Designing a nanobody against a cyclic nucleotide-binding domain

Our target is a cyclic nucleotide-binding domain-containing protein from Desulfocapsaceae: MSWSQENGNRPVPELQQNLEILKEVPFFEGFPPEVMKLLAYLSVRGDYEEGDILFETGDDPGIAFAVVTGELAVYREGNKGEERLRSYNQGEFLGTFSLIGPMPSLFTMKATTTTRLLIVNREQFSKVMDQHKELGPLLRKAILKQLRRWEQANIEELESCCLQKVGVTLL

Our starting nanobody, numbered sequentially along the chain, is: QVQLVESGGGLVQAEGSLRLSCLVSGDRISRSSLGWYRQAPGKQREFVARINIVDFTNYADSVRGRFTISKDNSKKTLYLQMGSLQPEDTAVYYCRLARKSDYWGQGTQVTVSS

The predicted pose of the binder on its target:
Amino acid sequence: MSWSQENGNRPVPELQQNLEILKEVPFFEGFPPEVMKLLAYLSVRGDYEEGDILFETGDDPGIAFAVVTGELAVYREGNKGEERLRSYNQGEFLGTFSLIGPMPSLFTMKATTTTRLLIVNREQFSKVMDQHKELGPLLRKAILKQLRRWEQANIEELESCCLQKVGVTLL
Amino acid sequence: QVQLVESGGGLVQAEGSLRLSCLVSGDRISRSSLGWYRQAPGKQREFVARINIVDFTNYADSVRGRFTISKDNSKKTLYLQMGSLQPEDTAVYYCRLARKSDYWGQGTQVTVSS
Repeated sequence: MSWSQENGNRPVPELQQNLEILKEVPFFEGFPPEVMKLLAYLSVRGDYEEGDILFETGDDPGIAFAVVTGELAVYREGNKGEERLRSYNQGEFLGTFSLIGPMPSLFTMKATTTTRLLIVNREQFSKVMDQHKELGPLLRKAILKQLRRWEQANIEELESCCLQKVGVTLL
Repeated sequence: QVQLVESGGGLVQAEGSLRLSCLVSGDRISRSSLGWYRQAPGKQREFVARINIVDFTNYADSVRGRFTISKDNSKKTLYLQMGSLQPEDTAVYYCRLARKSDYWGQGTQVTVSS
């Protein structure tokens, strides 16, 4: 992972760390440097302890976030109780679609260890995009690219019986 | 030990307002998923409102625009401001704190008369 609170032997200022984290997020590819600096300035850090629930099934989280350190996991109610589906670790950025509209969650998100996040709020992101409407085509391209990655992953990882039931494309 | 104590319930006329409070002891509300639920006689307990640890709020459709959830970390208190109350809002209201385990208060009765 390239993200660190330290760079060499000296601490990197938090704002610069935020900027370096956001620059690596594919969703923001092509955004002008001044927009990236503004997003870094508006972003906030959140600190969580093991067992903290970030949001539950049915919640609209209203945020996207990067895992700076630690681990998050998603859970779903299954036949035998709560089922852990996946973990997310340092370097992962989640919730990008939540930045562009309400996205009630289908799962519960918990911190499984001491975890630090960099959080981008939908309201602030929307204000930035309203000020920079020329970025609309870039945002649309990023959304389509993320959907294509999801489709590709499903085709590569899922059994054909599952694909038959849920579909192979959102087109 | 974590304890949740609701207060602020009572009898109110339709279109009236109430503010419920939930005092939390034994844990930090700033690091918890906090919510209000309610149960009318003969019905299942239902979700009313929740505030997550990043302070984003969520409401049941039946109360959206009329109720406001908030918290005061320094007073260790969760609030539910209820406006434009209707008889259908009559229920026992419960405070919930979720972190590693779920904790519930004893409930406070809200009765809305016509």

Every structure here comes from a model, and every effect on binding is predicted from those structures rather than measured.

We begin with Ser33Leu, in the binder's CDR1. The starting design cannot be placed reliably on the target, so the serine has no partners we can name. The modelled interface improves, and this variant becomes the incumbent, the best design so far. Leu33 rests against the target's Ile53, Phe55 and Glu56, and probably supplies a hydrophobic anchor that a small, polar serine could not.

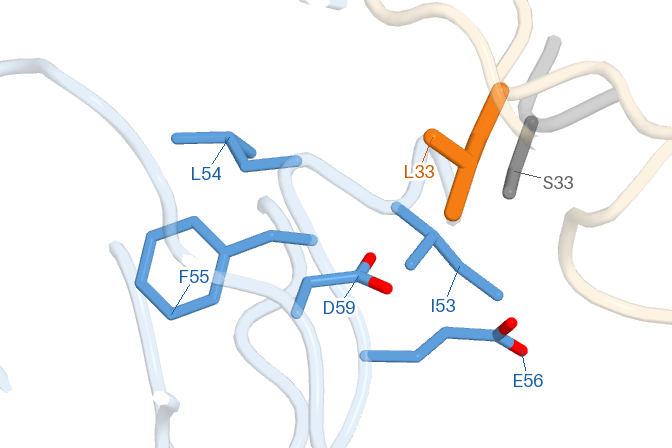
Ser33Leu beside target Ile53, Phe55 and Glu56, with the old side chain gray, the new one orange and target residues blue. Dashes in these pictures mark polar contacts in a single prediction; some don't hold up in repeat predictions, and the text doesn't count them.

Next is Arg99Ile in CDR3, where the arginine forms a salt bridge with target Asp52. The modelled interface is essentially unchanged, so the incumbent stays. Isoleucine only grazes target Gly51, Asp52 and Ile53, but the binder's Arg28 now pairs with Asp52, which may offset the loss.

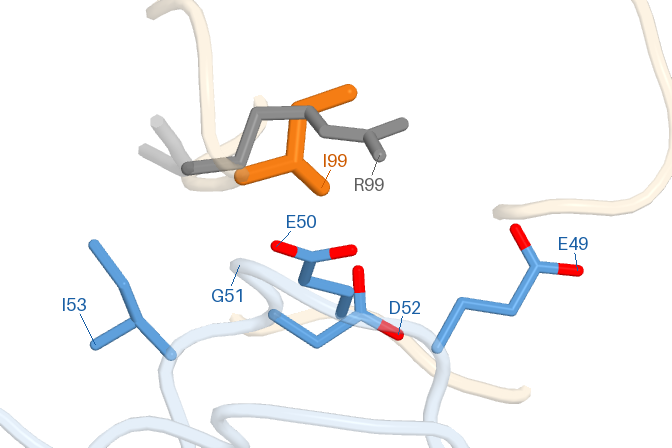
Arg99Ile near target Gly51, Asp52 and Ile53.

Now take Arg31His + Val54Tyr. Arg31 lies against target Glu49 and pairs with its charge, while Val54, in CDR2, lightly brushes target Val44, Ile63 and Ile119. The modelled interface deteriorates sharply, and we keep the incumbent. No dependable binding position remains. Tyrosine may be too bulky for that hydrophobic patch, but we cannot separate its effect from the histidine's.

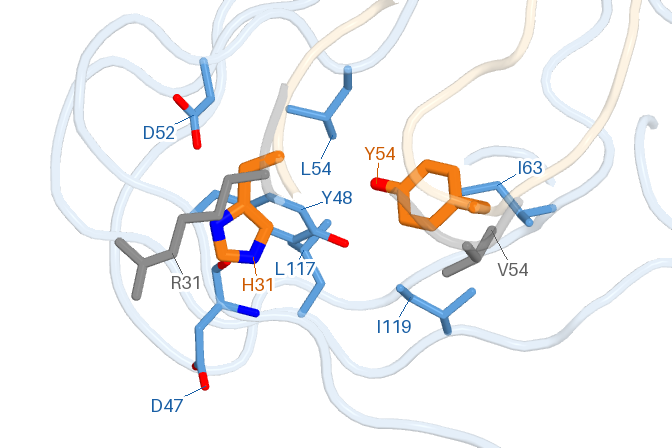
Arg31His + Val54Tyr, with target Asp47, Tyr48, Ile63 and Ile119.

Consider Arg31Asn + Ala98Gly. This again removes the arginine paired with target Glu49, along with a CDR3 alanine in faint contact with target Ile53 and Glu56. The modelled interface improves greatly, and both replacements go forward. Asn31 hydrogen-bonds to the backbone of target Asp47, and Gly98 makes a backbone-to-backbone hydrogen bond with target Ile53. Elsewhere, binder Tyr37 bonds to target Glu56, binder Ile53 meets target Ile119, and Arg99 settles against target Asp52, although Lys100 no longer leans on target Glu50. Smaller residues plausibly let the loops sit closer, but the credit belongs to the pair.

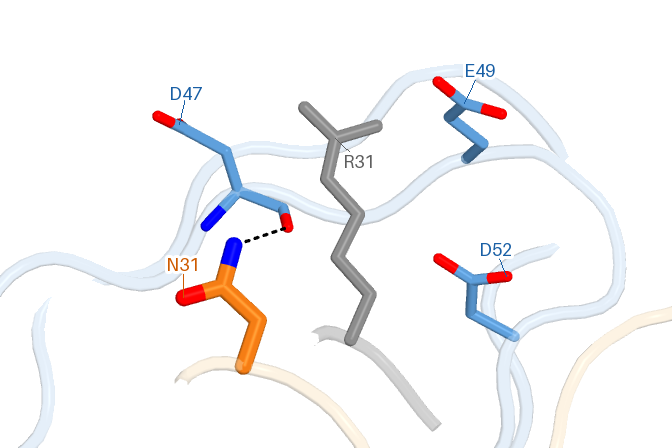
Arg31Asn near target Asp47, Glu49 and Asp52.

With Arg96Lys, we change a CDR3 residue that forms a salt bridge with target Glu56. The modelled interface holds level, and Arg96 stays. Lysine makes the same bridge, suggesting that either positive side chain serves. Meanwhile, binder Arg28 gains a bridge to target Asp52 and binder Lys100 loses one to target Glu50.

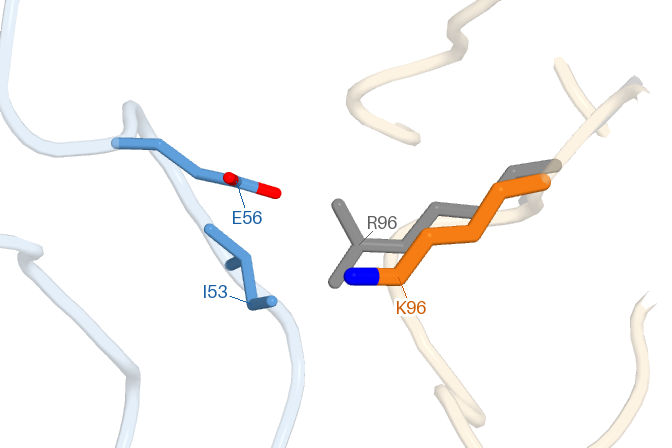
Arg96Lys beside target Ile53 and Glu56.

Asn31Ile replaces the binder residue that hydrogen-bonds to the backbone of target Asp47. Here the modelled interface deteriorates, so the asparagine is retained. Isoleucine makes only glancing contact with target Asp47 and Tyr48, and new bridges from binder Arg28 to target Glu49 and Asp52 do not rescue it. The likely problem is that its side chain cannot form hydrogen bonds.

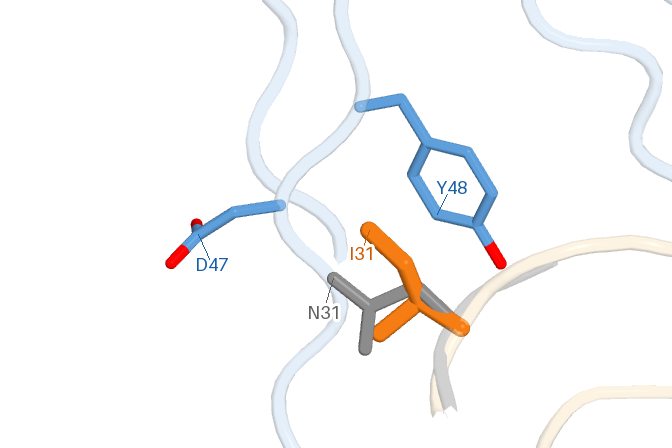
Asn31Ile beside target Asp47 and Tyr48.

Then comes Gly98Asp, at the glycine whose backbone bonds to that of target Ile53. The modelled interface deteriorates badly, and the glycine stays. Aspartate presses against that isoleucine without the backbone bond, bringing a negative charge close to target Glu56. Binder Leu33 and Tyr37 lose their contacts with this glutamate, and Lys100 loses its bridge to target Glu50. Repulsion and crowding probably both contribute.

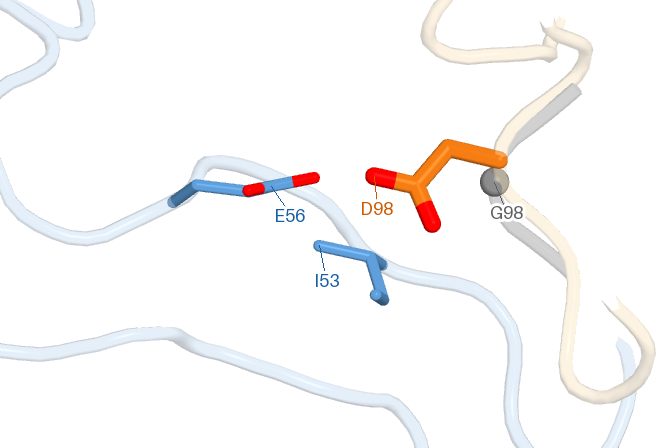
Gly98Asp beside target Ile53 and Glu56.

Turn to CDR2 and Arg50Val + Phe56Tyr. Arg50 forms salt bridges with target Glu56 and Asp59, while Phe56 lies along target Asp60, Pro61 and Gly62. The modelled interface deteriorates severely, leaving the incumbent in place. The model can no longer settle on a position for the binder. Removing a positive charge from such an acidic loop is the natural suspect, though the tyrosine could share the blame.

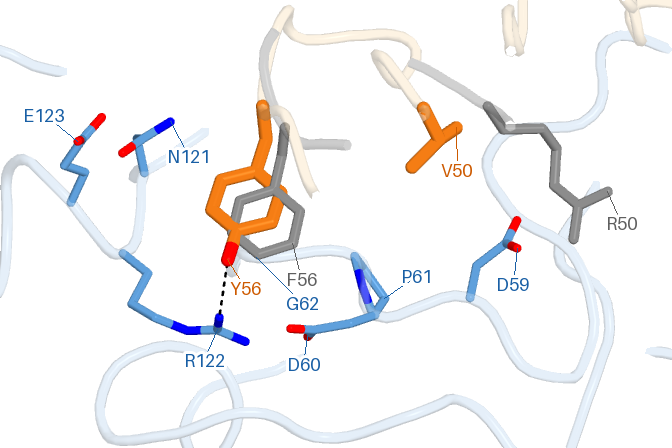
Arg50Val + Phe56Tyr, with target Asp59, Asp60, Pro61 and Gly62.

Arg50Glu + Asn58Thr changes the same arginine, together with an asparagine that contacts target Asp59 and Asp60 and bonds to the latter's backbone. Again the modelled interface deteriorates steeply, and neither replacement is kept. There is no trustworthy complex to inspect, but glutamate would be expected to repel the acids that arginine attracted. Both variants lacking Arg50 point to its importance, although neither changes it alone.

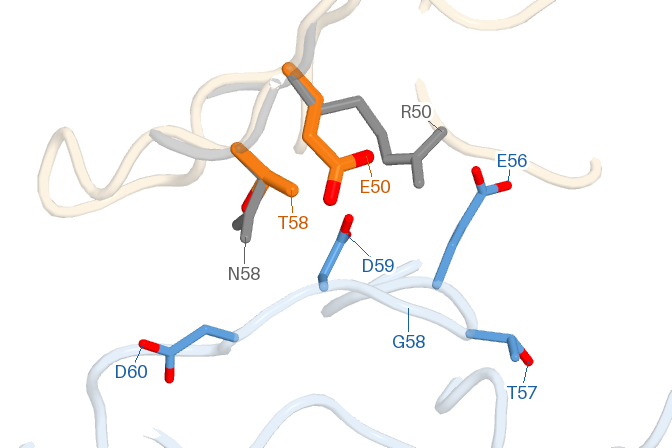
Arg50Glu + Asn58Thr laid onto the earlier design's pose, near target Glu56, Asp59 and Asp60.

What about Phe56Asn, which removes the binder's ring from target Asp60, Pro61 and Gly62? The modelled interface stays about the same, and so does the incumbent. Asn56 hydrogen-bonds to the backbone of target Asp60, and binder Arg28 to that of target Asp47. However, binder Asn58 no longer nestles against Asp60, and Lys100 loses its bridge to target Glu50. The new bonds seem roughly to repay the lost contacts.

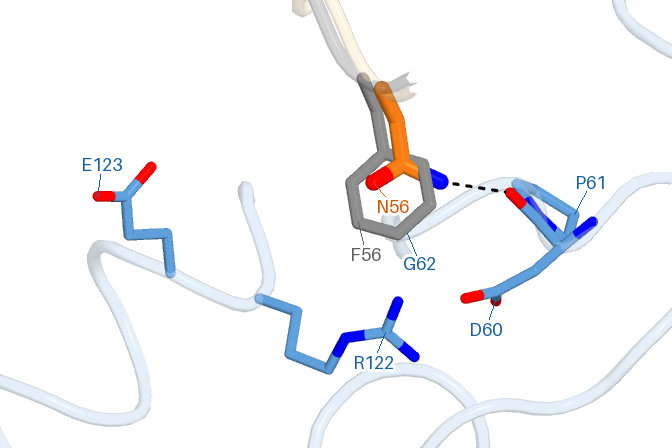
Phe56Asn beside target Asp60, Pro61 and Gly62.

Phe56Gln puts a longer amide in place of that same ring over target residues 60 to 62. The modelled interface improves, giving us a new incumbent. Gln56 hydrogen-bonds to target Asp60 while still lying against Pro61 and Gly62. The gain comes even though binder Tyr37 loses its bond to target Glu56, and Lys100 its links to target Glu50 and Gly51. Glutamine's extra length apparently combines asparagine's polarity with much of phenylalanine's surface contact.

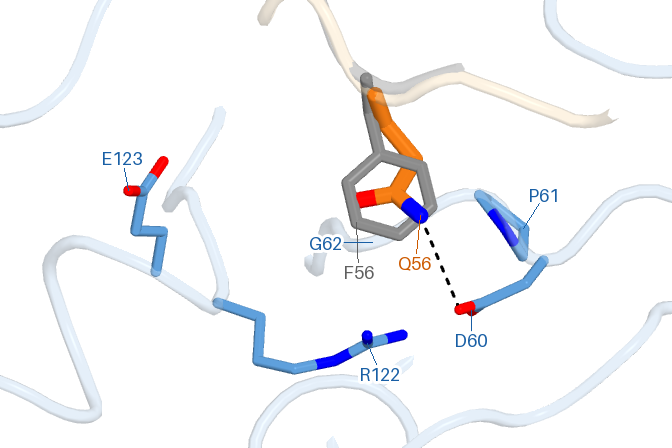
Phe56Gln beside target Asp60, Pro61 and Gly62.

We move to Val54Lys, where the binder's valine now sits against target Ile63 and Asn121. The modelled interface deteriorates markedly, and valine stays. This replacement alone leaves the binder without a reliable placement. A long, charged side chain probably fits poorly on this largely hydrophobic patch, and the earlier tyrosine variant is also consistent with limited room.

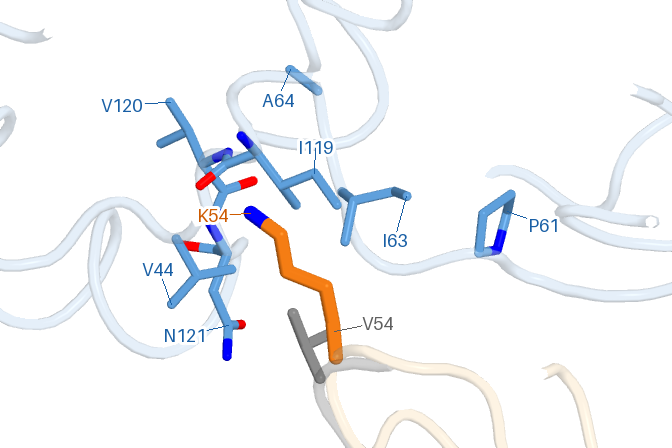
Val54Lys laid onto the earlier design's pose, near target Val44, Ile63, Ile119 and Asn121.

Its neighbour changes in Asp55Gly. This binder aspartate has no persistent contact with the target. The modelled interface shows no real change, and the incumbent stands. Glycine finds no lasting partner either, so this side chain appears to matter little.

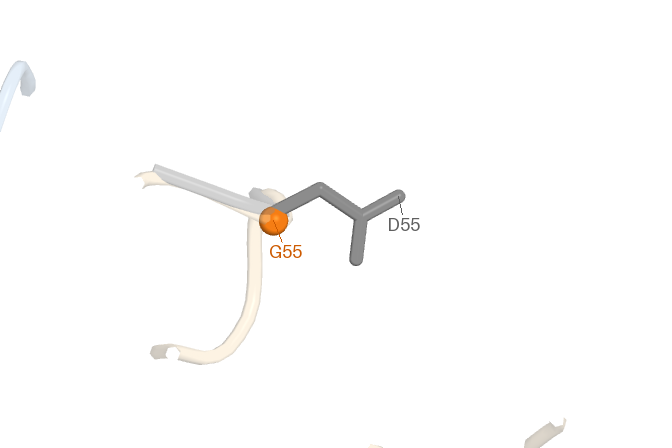
Asp55Gly, with no target residue close enough to be drawn.

Now consider Asn31Arg + Thr57Pro. Asn31 bonds to the backbone of target Asp47 and, through its own backbone, to target Tyr48, while binder Thr57 has no regular partner. The modelled interface deteriorates heavily, and both replacements are dropped. Arg31 trades those bonds for contact with Asp47 and a bridge to target Glu49, and the proline makes no steady contact. Binder Arg28 and Lys100 gain bridges, and binder Ile53 meets target Tyr48, but Val54 slips off target Asn121 and Arg99 no longer lies snugly against target Asp52. The lost hydrogen bonds may explain the result, or proline may distort CDR2.

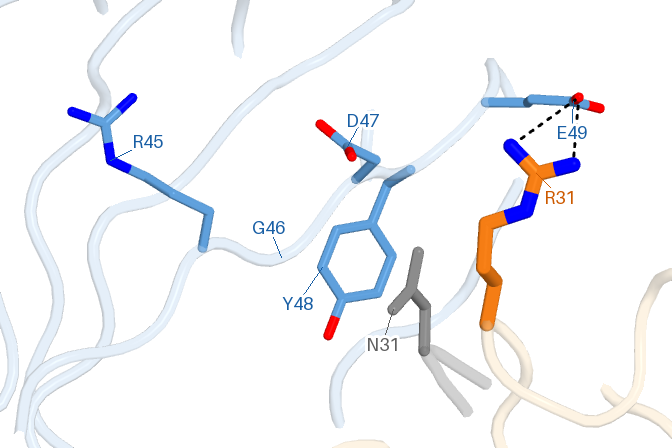
Asn31Arg near target Asp47, Tyr48 and Glu49.

We revisit Arg99Ile on the current incumbent, where the arginine bridges to target Glu49 and Asp52 and rests against the latter. The modelled interface is again about level, so Arg99 remains. Isoleucine just skims target Gly51 and Asp52, while binder Arg28 takes over the bridges and Lys100 pairs with target Glu50. Nearby positive residues seem able to stand in.

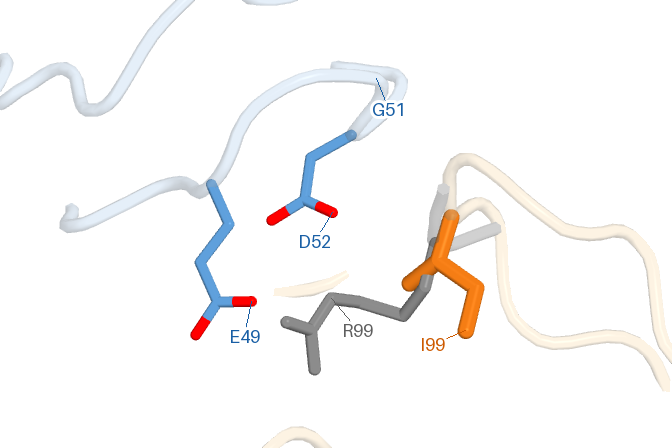
Arg99Ile near target Glu49, Gly51 and Asp52.

The best design overall carries Arg31Asn + Ser33Leu + Phe56Gln + Ala98Gly, and its modelled interface is confidently placed and greatly improved over the start. Its sequence is: QVQLVESGGGLVQAEGSLRLSCLVSGDRISNSLLGWYRQAPGKQREFVARINIVDQTNYADSVRGRFTISKDNSKKTLYLQMGSLQPEDTAVYYCRLGRKSDYWGQGTQVTVSS

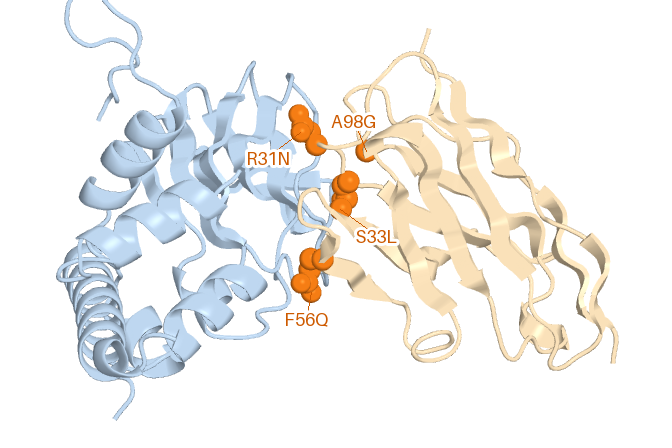
The whole final complex, with the target pale blue, the binder pale orange and side chains that differ from the start as orange spheres.

So what does this target want? The predictions favor a binder that meets its acidic stretch, from Asp47 to Asp60, with hydrogen bonds and well-placed positive charges. They favor a small polar residue at binder position 31, such as asparagine, and glycine at 98, both bonding to the target's backbone. Binder Arg50 and either arginine or lysine at 96 complement target Glu56, with Arg50 also reaching Asp59, while the charge at 99 appears replaceable.

For hydrophobic contact, they favor binder Leu33 against target Ile53 and Phe55, and a compact Val54 against target Ile63, with binder Ile53 on target Ile119. Along the target's Asp60 to Gly62, they favor glutamine at binder position 56, flanked by the hydrogen-bonding Asn52 and Asn58. They argue against isoleucine at binder position 31, an acid at 98, lysine at 54 and, less certainly, a bulky ring at 54 or giving up Arg50. Extra salt bridges, on their own, are no guarantee of better predicted binding.